Biochemist: A phenylalanine sits in a loop at the target's N-terminus, beside a helix rich in glutamates. The target is an ArsR family transcriptional regulator from Thermococci, possibly just one domain.

Target sequence: MHFALPESAEKVLEILEASGALSSRELSLKSRMPERTIRYALRILKEKGFVEEIYLLGDTRKRRYKLKAARDALCFV

The starting minibinder, 88 residues long: NEIKKILRIFKNFYKKIFKNRKSLKKEYEKVKKIFKIIAKKSKDPKARRMAKSAISNALIMMLIFRKPKLSKKESEKIYKNSLKNILQ

Structural biologist: That is the target's Phe3. The binder's third helix lies across it and target Glu10, Leu13 and Glu17, while the second faces target Glu14. Structures and outcomes here are computed, not measured, with each effect resting on how a predicted interface is rated.

Biochemist: What do Lys77Arg and Asn81Lys do to the binder?

Structural biologist: They are predicted to be harmless, but no help. Both new side chains, on the fourth helix, merely graze target Val77. The start remains the running best.

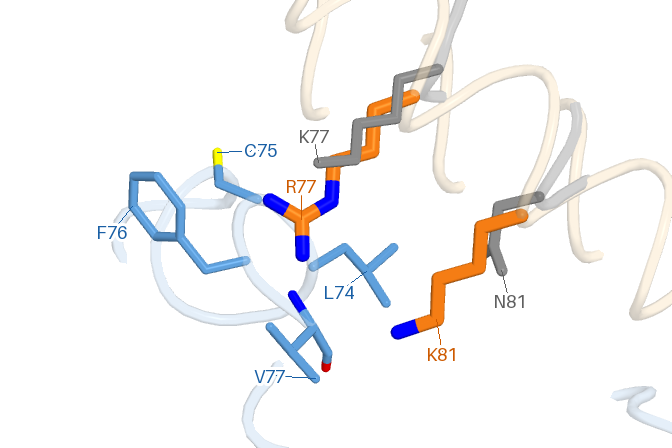
Asn81Lys and Lys77Arg near target Phe76 and Val77, with old side chains gray, new ones orange and target residues blue. Here and below, any dashes link polar atoms that lie close in one sampled model; the text follows the consensus of the predictions, so the two can differ.

Biochemist: And Glu29Phe with Ile55Thr?

Structural biologist: The modelled interaction gets stronger, making this the running best. Glu29 held a negative charge near target Glu14, and phenylalanine plausibly relieves that repulsion. Thr55, like the isoleucine, only brushes target Glu10. Binder Lys36 also gains salt bridges to target Glu7 and Glu10. Neither substitution can be credited alone.

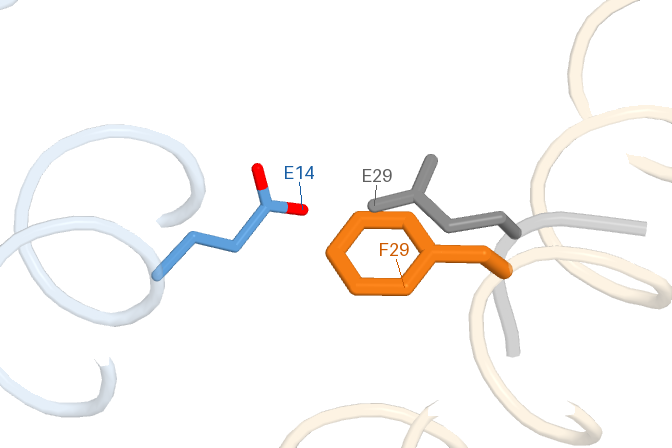
Glu29Phe beside target Glu14.

Biochemist: How about Lys36Glu, Arg49Glu, Met62Tyr and Leu63Asp?

Structural biologist: Predicted affinity decreases sharply, and the binder has no reliable placement. Acids replace the lysine bridging target Glu7 and Glu10, the arginine against target His2, and the leucine against target Leu13 and Glu17. Repulsion from this acidic surface is a likely cause, though Met62 against target Glu17 changes too.

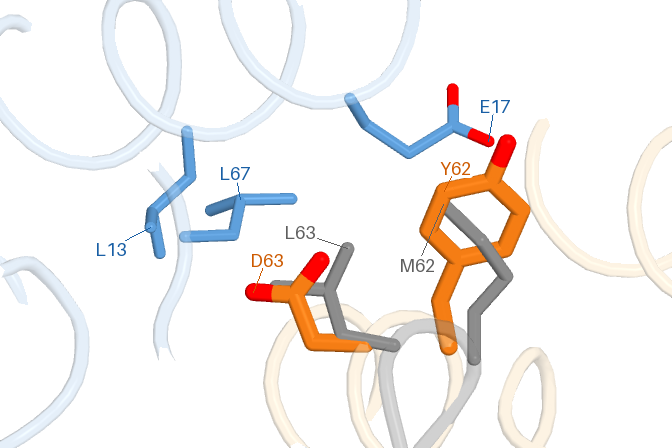
Leu63Asp and Met62Tyr laid onto the earlier design's pose, near target Leu13, Glu17 and Leu67.

Biochemist: What of Lys67Gln with Lys77Arg?

Structural biologist: The modelled interaction is essentially unchanged, so neither is kept. Glutamine in the loop rests on target Ala70 as lysine did, suggesting the charge is dispensable.

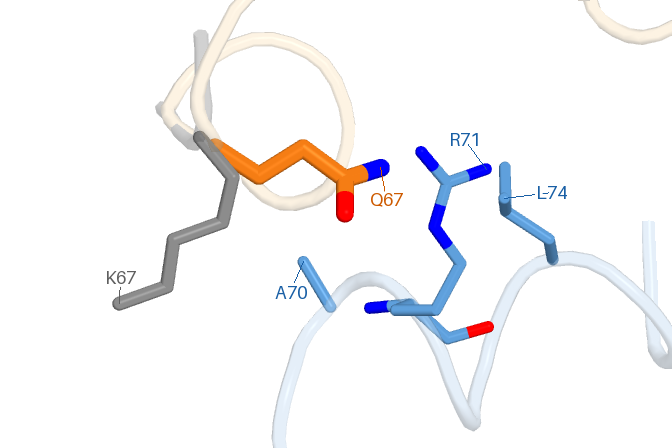
Lys67Gln near target Ala70, Arg71 and Leu74.

Biochemist: Ile60Gln and Ile78Leu?

Structural biologist: That pair is predicted to be harmful. Ile60 nestles against target Phe3, Phe50 and Phe76, whereas glutamine retains only Phe50. A polar amide probably suits this aromatic cluster poorly. Binder position 78 also trades target Leu74 for Val77.

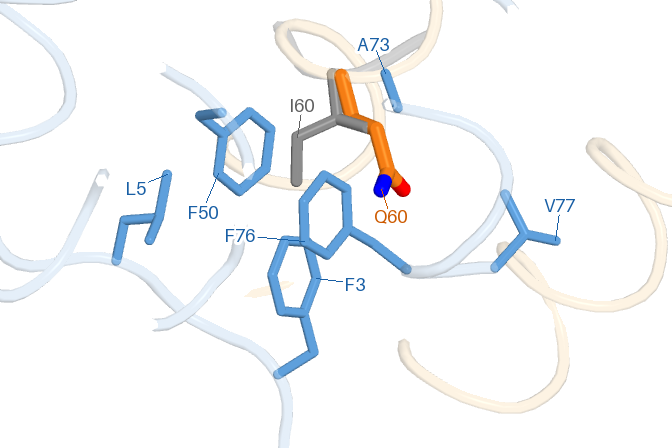
Ile60Gln among target Phe3, Phe50 and Phe76.

Biochemist: What happens with Ser56Tyr and Leu63Tyr?

Structural biologist: The modelled interaction gets much weaker, with no trustworthy pose. Ser56 fits closely against the target, hydrogen bonding to Glu10 and the Leu5 backbone, while Leu63 lies on target Leu13 and Glu17. Either site may lack room for tyrosine.

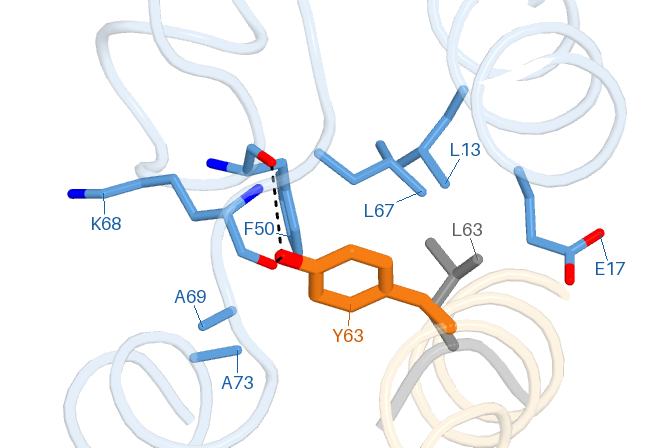
Leu63Tyr near target Leu13, Glu17 and Phe50.

Biochemist: Take Tyr28Phe, Leu59Ala, Leu63Phe and Asn85Ser.

Structural biologist: Predicted affinity decreases greatly, and no dependable complex emerges. The variant removes the hydroxyl bonded to target Glu14, truncates the leucine covering target Glu10, Leu13 and Glu14, enlarges position 63, and shortens the residue against target Phe3. Lost packing and crowding could both contribute.

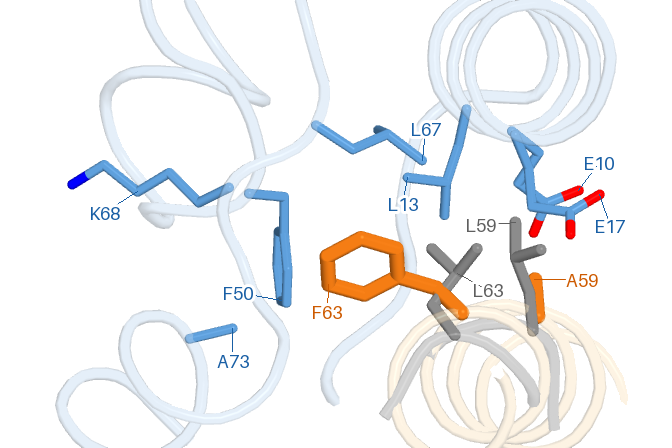
Leu63Phe and Leu59Ala near target Glu10, Leu13 and Glu17.

Biochemist: And Lys36Ile with Arg66Ala?

Structural biologist: The modelled interaction gets weaker. Lys36 paired with target Glu7 and Glu10, and Arg66 with target Glu17. Neither neutral replacement keeps a steady contact, so the lost salt bridges are the likely explanation.

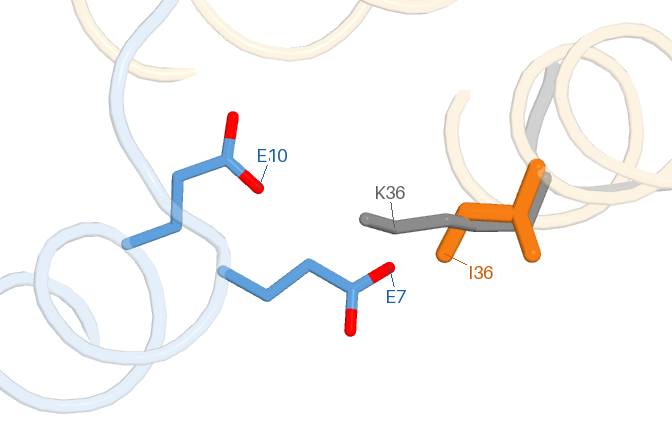
Lys36Ile opposite target Glu7 and Glu10.

Biochemist: What about Arg49Lys and Ser53Val?

Structural biologist: These are predicted to be harmless, though they aren't kept. Lysine lets go of target His2. Valine gives up serine's hydrogen bond to the target's Phe3 backbone but leans on Phe3 and Ala4, perhaps compensating.

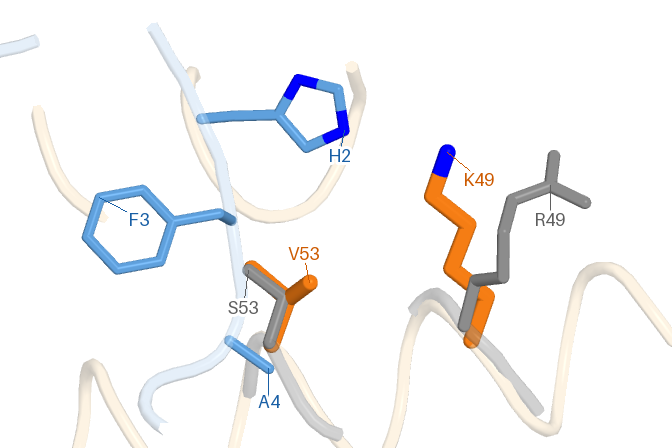
Ser53Val and Arg49Lys beside target His2, Phe3 and Ala4.

Biochemist: Tyr28Phe with Met62Phe?

Structural biologist: Predicted affinity decreases. Phe28 still touches target Glu14 but cannot hydrogen bond to it. Phe62 sits on target Glu17 as methionine did, yet binder Lys25 loses its salt bridge there. Either lost polar contact could matter.

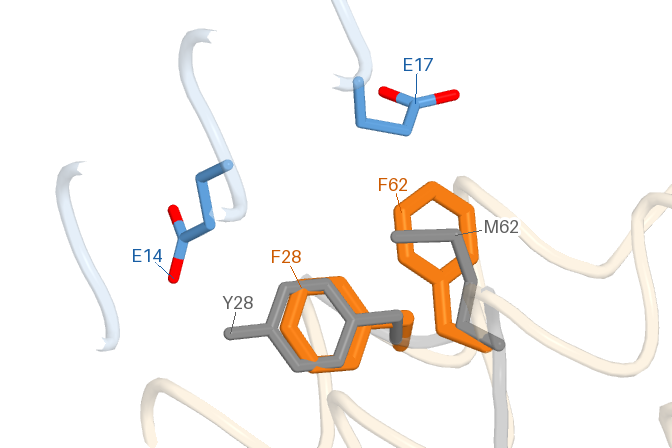
Tyr28Phe and Met62Phe by target Glu14 and Glu17.

Biochemist: How do Glu2Asp, Asn57Leu, Lys67Gln and Asn85Lys fare?

Structural biologist: Predicted affinity increases, and all four enter the running best. Asn57 hardly reached target Phe3, whereas leucine packs against the ring, a natural hydrophobic match. Position 85 moves from target Phe3 to Val77. Asp2 makes no steady contact and Gln67 stays on target Ala70, so I suspect 57 or 85, though neither is isolated.

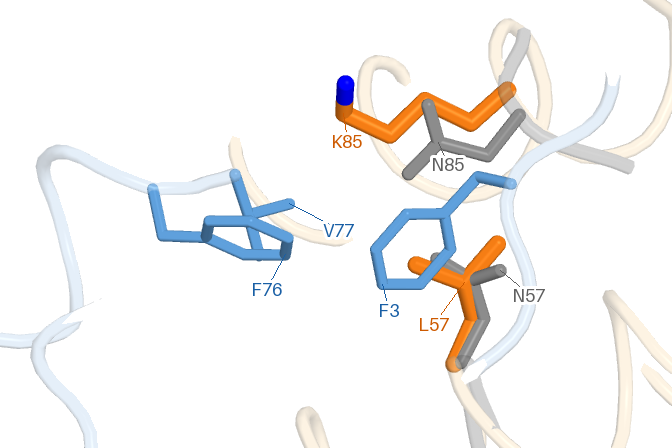
Asn85Lys and Asn57Leu near target Phe3, Phe76 and Val77.

Biochemist: What about Tyr28Arg, Met50Gln, Ser82Thr and Gln88Glu?

Structural biologist: Together they are predicted to be harmful. Arginine forms a salt bridge with target Glu14, but tyrosine's packing is lost, as is binder Lys36's bridge to target Glu10. The other three positions had only glancing contacts. Charge pairing may not replace a ring that both packs and hydrogen bonds.

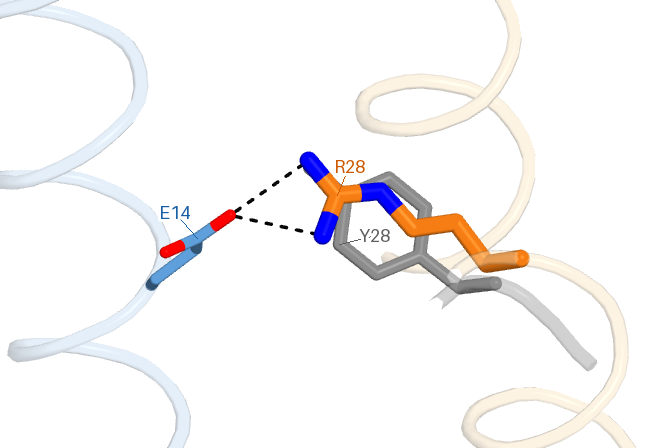
Tyr28Arg beside target Glu14.

Biochemist: Lys25Arg and Asn81Lys?

Structural biologist: Predicted affinity holds about level, and the running best stands. Arg25 preserves the salt bridge to target Glu17, although binder Arg66 loses its own. Lys81 gives up the hydrogen bond asparagine now makes to the target's Val77 backbone, apparently at little cost.

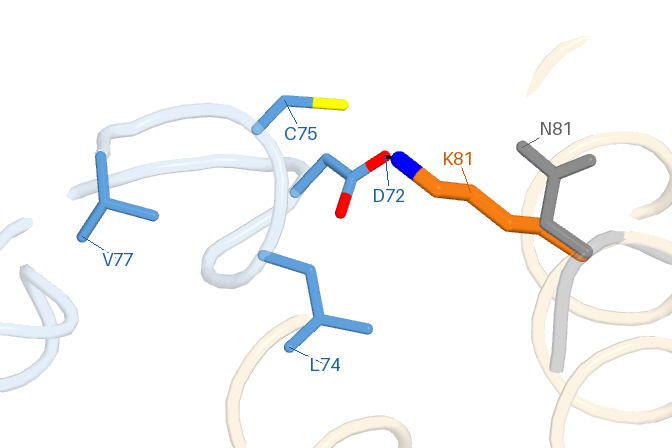
Asn81Lys near target Leu74 and Val77.

Biochemist: And Lys36Arg, Pro68Ala, Asn81Lys and Leu87Ala?

Structural biologist: The modelled interaction stays much the same, so none is adopted. Arg36 drops target Glu10 but bridges to and lies against Glu7, suggesting either basic residue serves. Lys81 still touches target Val77, and the alanines contact little or nothing.

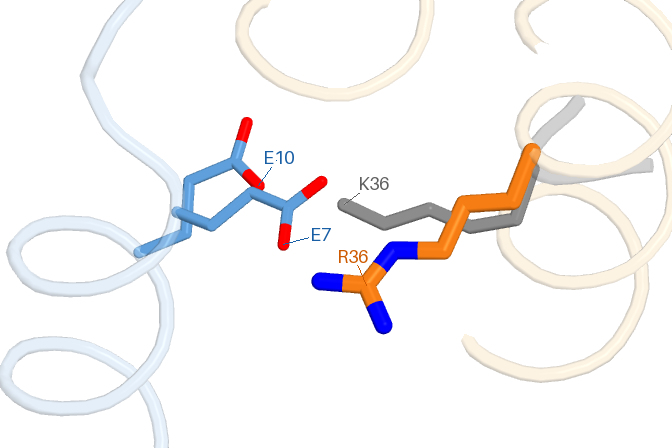
Lys36Arg facing target Glu7 and Glu10.

Biochemist: What comes of Arg66Tyr with Ile86Trp?

Structural biologist: The modelled interaction gets far weaker. Tyrosine forfeits the salt bridge to target Glu17. Tryptophan reaches target Phe3, which isoleucine did not, but the pose shifts, and binder Ser53 and Ile60 lose their hold on that residue. The bulky ring may displace existing contacts.

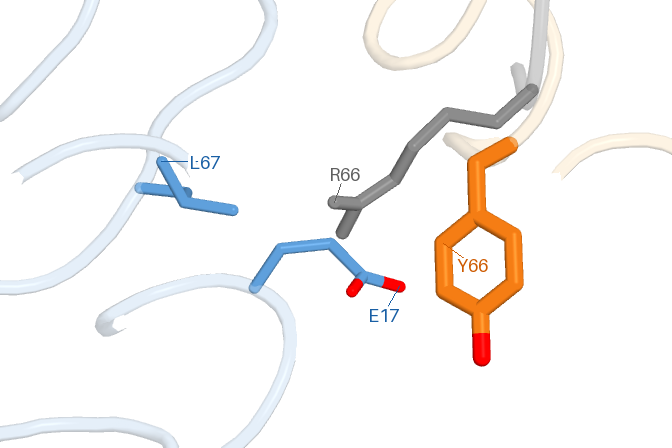
Arg66Tyr near target Glu17 and Leu67.

Biochemist: How about Leu59Met, Ile60Leu, Met62Glu and Ile78Leu?

Structural biologist: They are predicted to be very harmful. Glu62 puts a negative charge beside target Glu17, where methionine packed, making repulsion my main suspect. Met59 keeps leucine's partners, Leu60 swaps target Phe76 for Leu5, and Leu78 adds target Val77, but their altered shapes could also contribute.

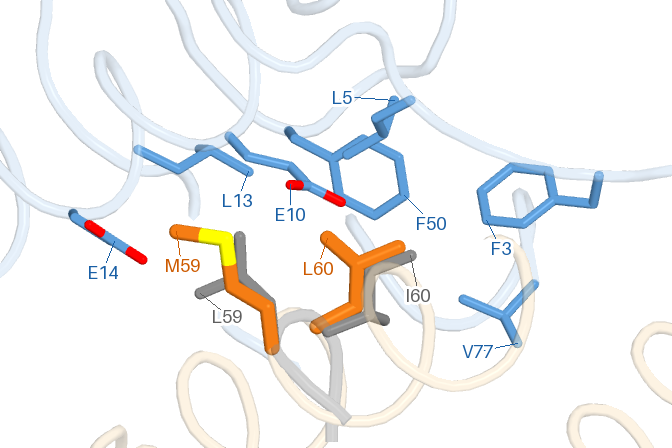
Ile60Leu and Leu59Met near target Phe3, Leu13 and Phe50.

Biochemist: Which design is best overall?

Structural biologist: The one carrying Glu2Asp, Glu29Phe, Ile55Thr, Asn57Leu, Lys67Gln and Asn85Lys. Its interface is confidently modelled, with higher predicted affinity than the start.

Its sequence: NDIKKILRIFKNFYKKIFKNRKSLKKEYFKVKKIFKIIAKKSKDPKARRMAKSATSLALIMMLIFRQPKLSKKESEKIYKNSLKKILQ

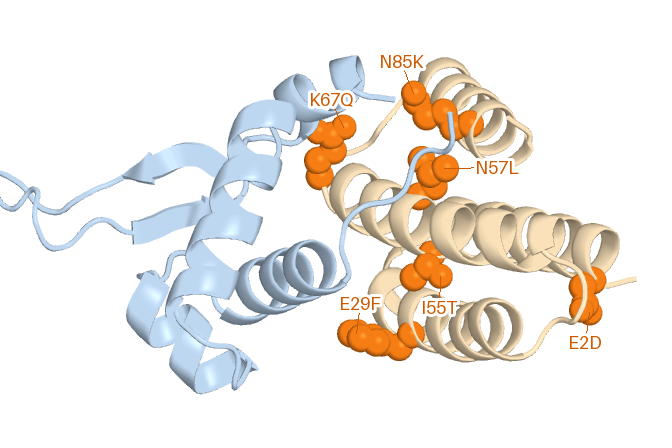
The final complex, with the target pale blue, the binder pale orange and side chains that differ from the start as orange spheres.

Biochemist: So what does this target want from a binder?

Structural biologist: The predictions favor a closely fitted third helix: small, hydrogen-bonding Ser56, aliphatic Leu57 and Ile60 against the target's phenylalanines, and Leu59 and Leu63 over target Leu13. Around it, they favor basic residues at binder positions 25, 32, 36 and 66 facing the target's glutamates, Tyr28 bonded to target Glu14, and uncharged side chains at 29 and 62. Binder positions 49, 53, 67, 77 and 81 look more tolerant.

Since substitutions came in groups, the cautions are inferences: avoid acids near the target's glutamates, a polar residue at binder position 60, and bulky aromatics at 56, 63 or 86.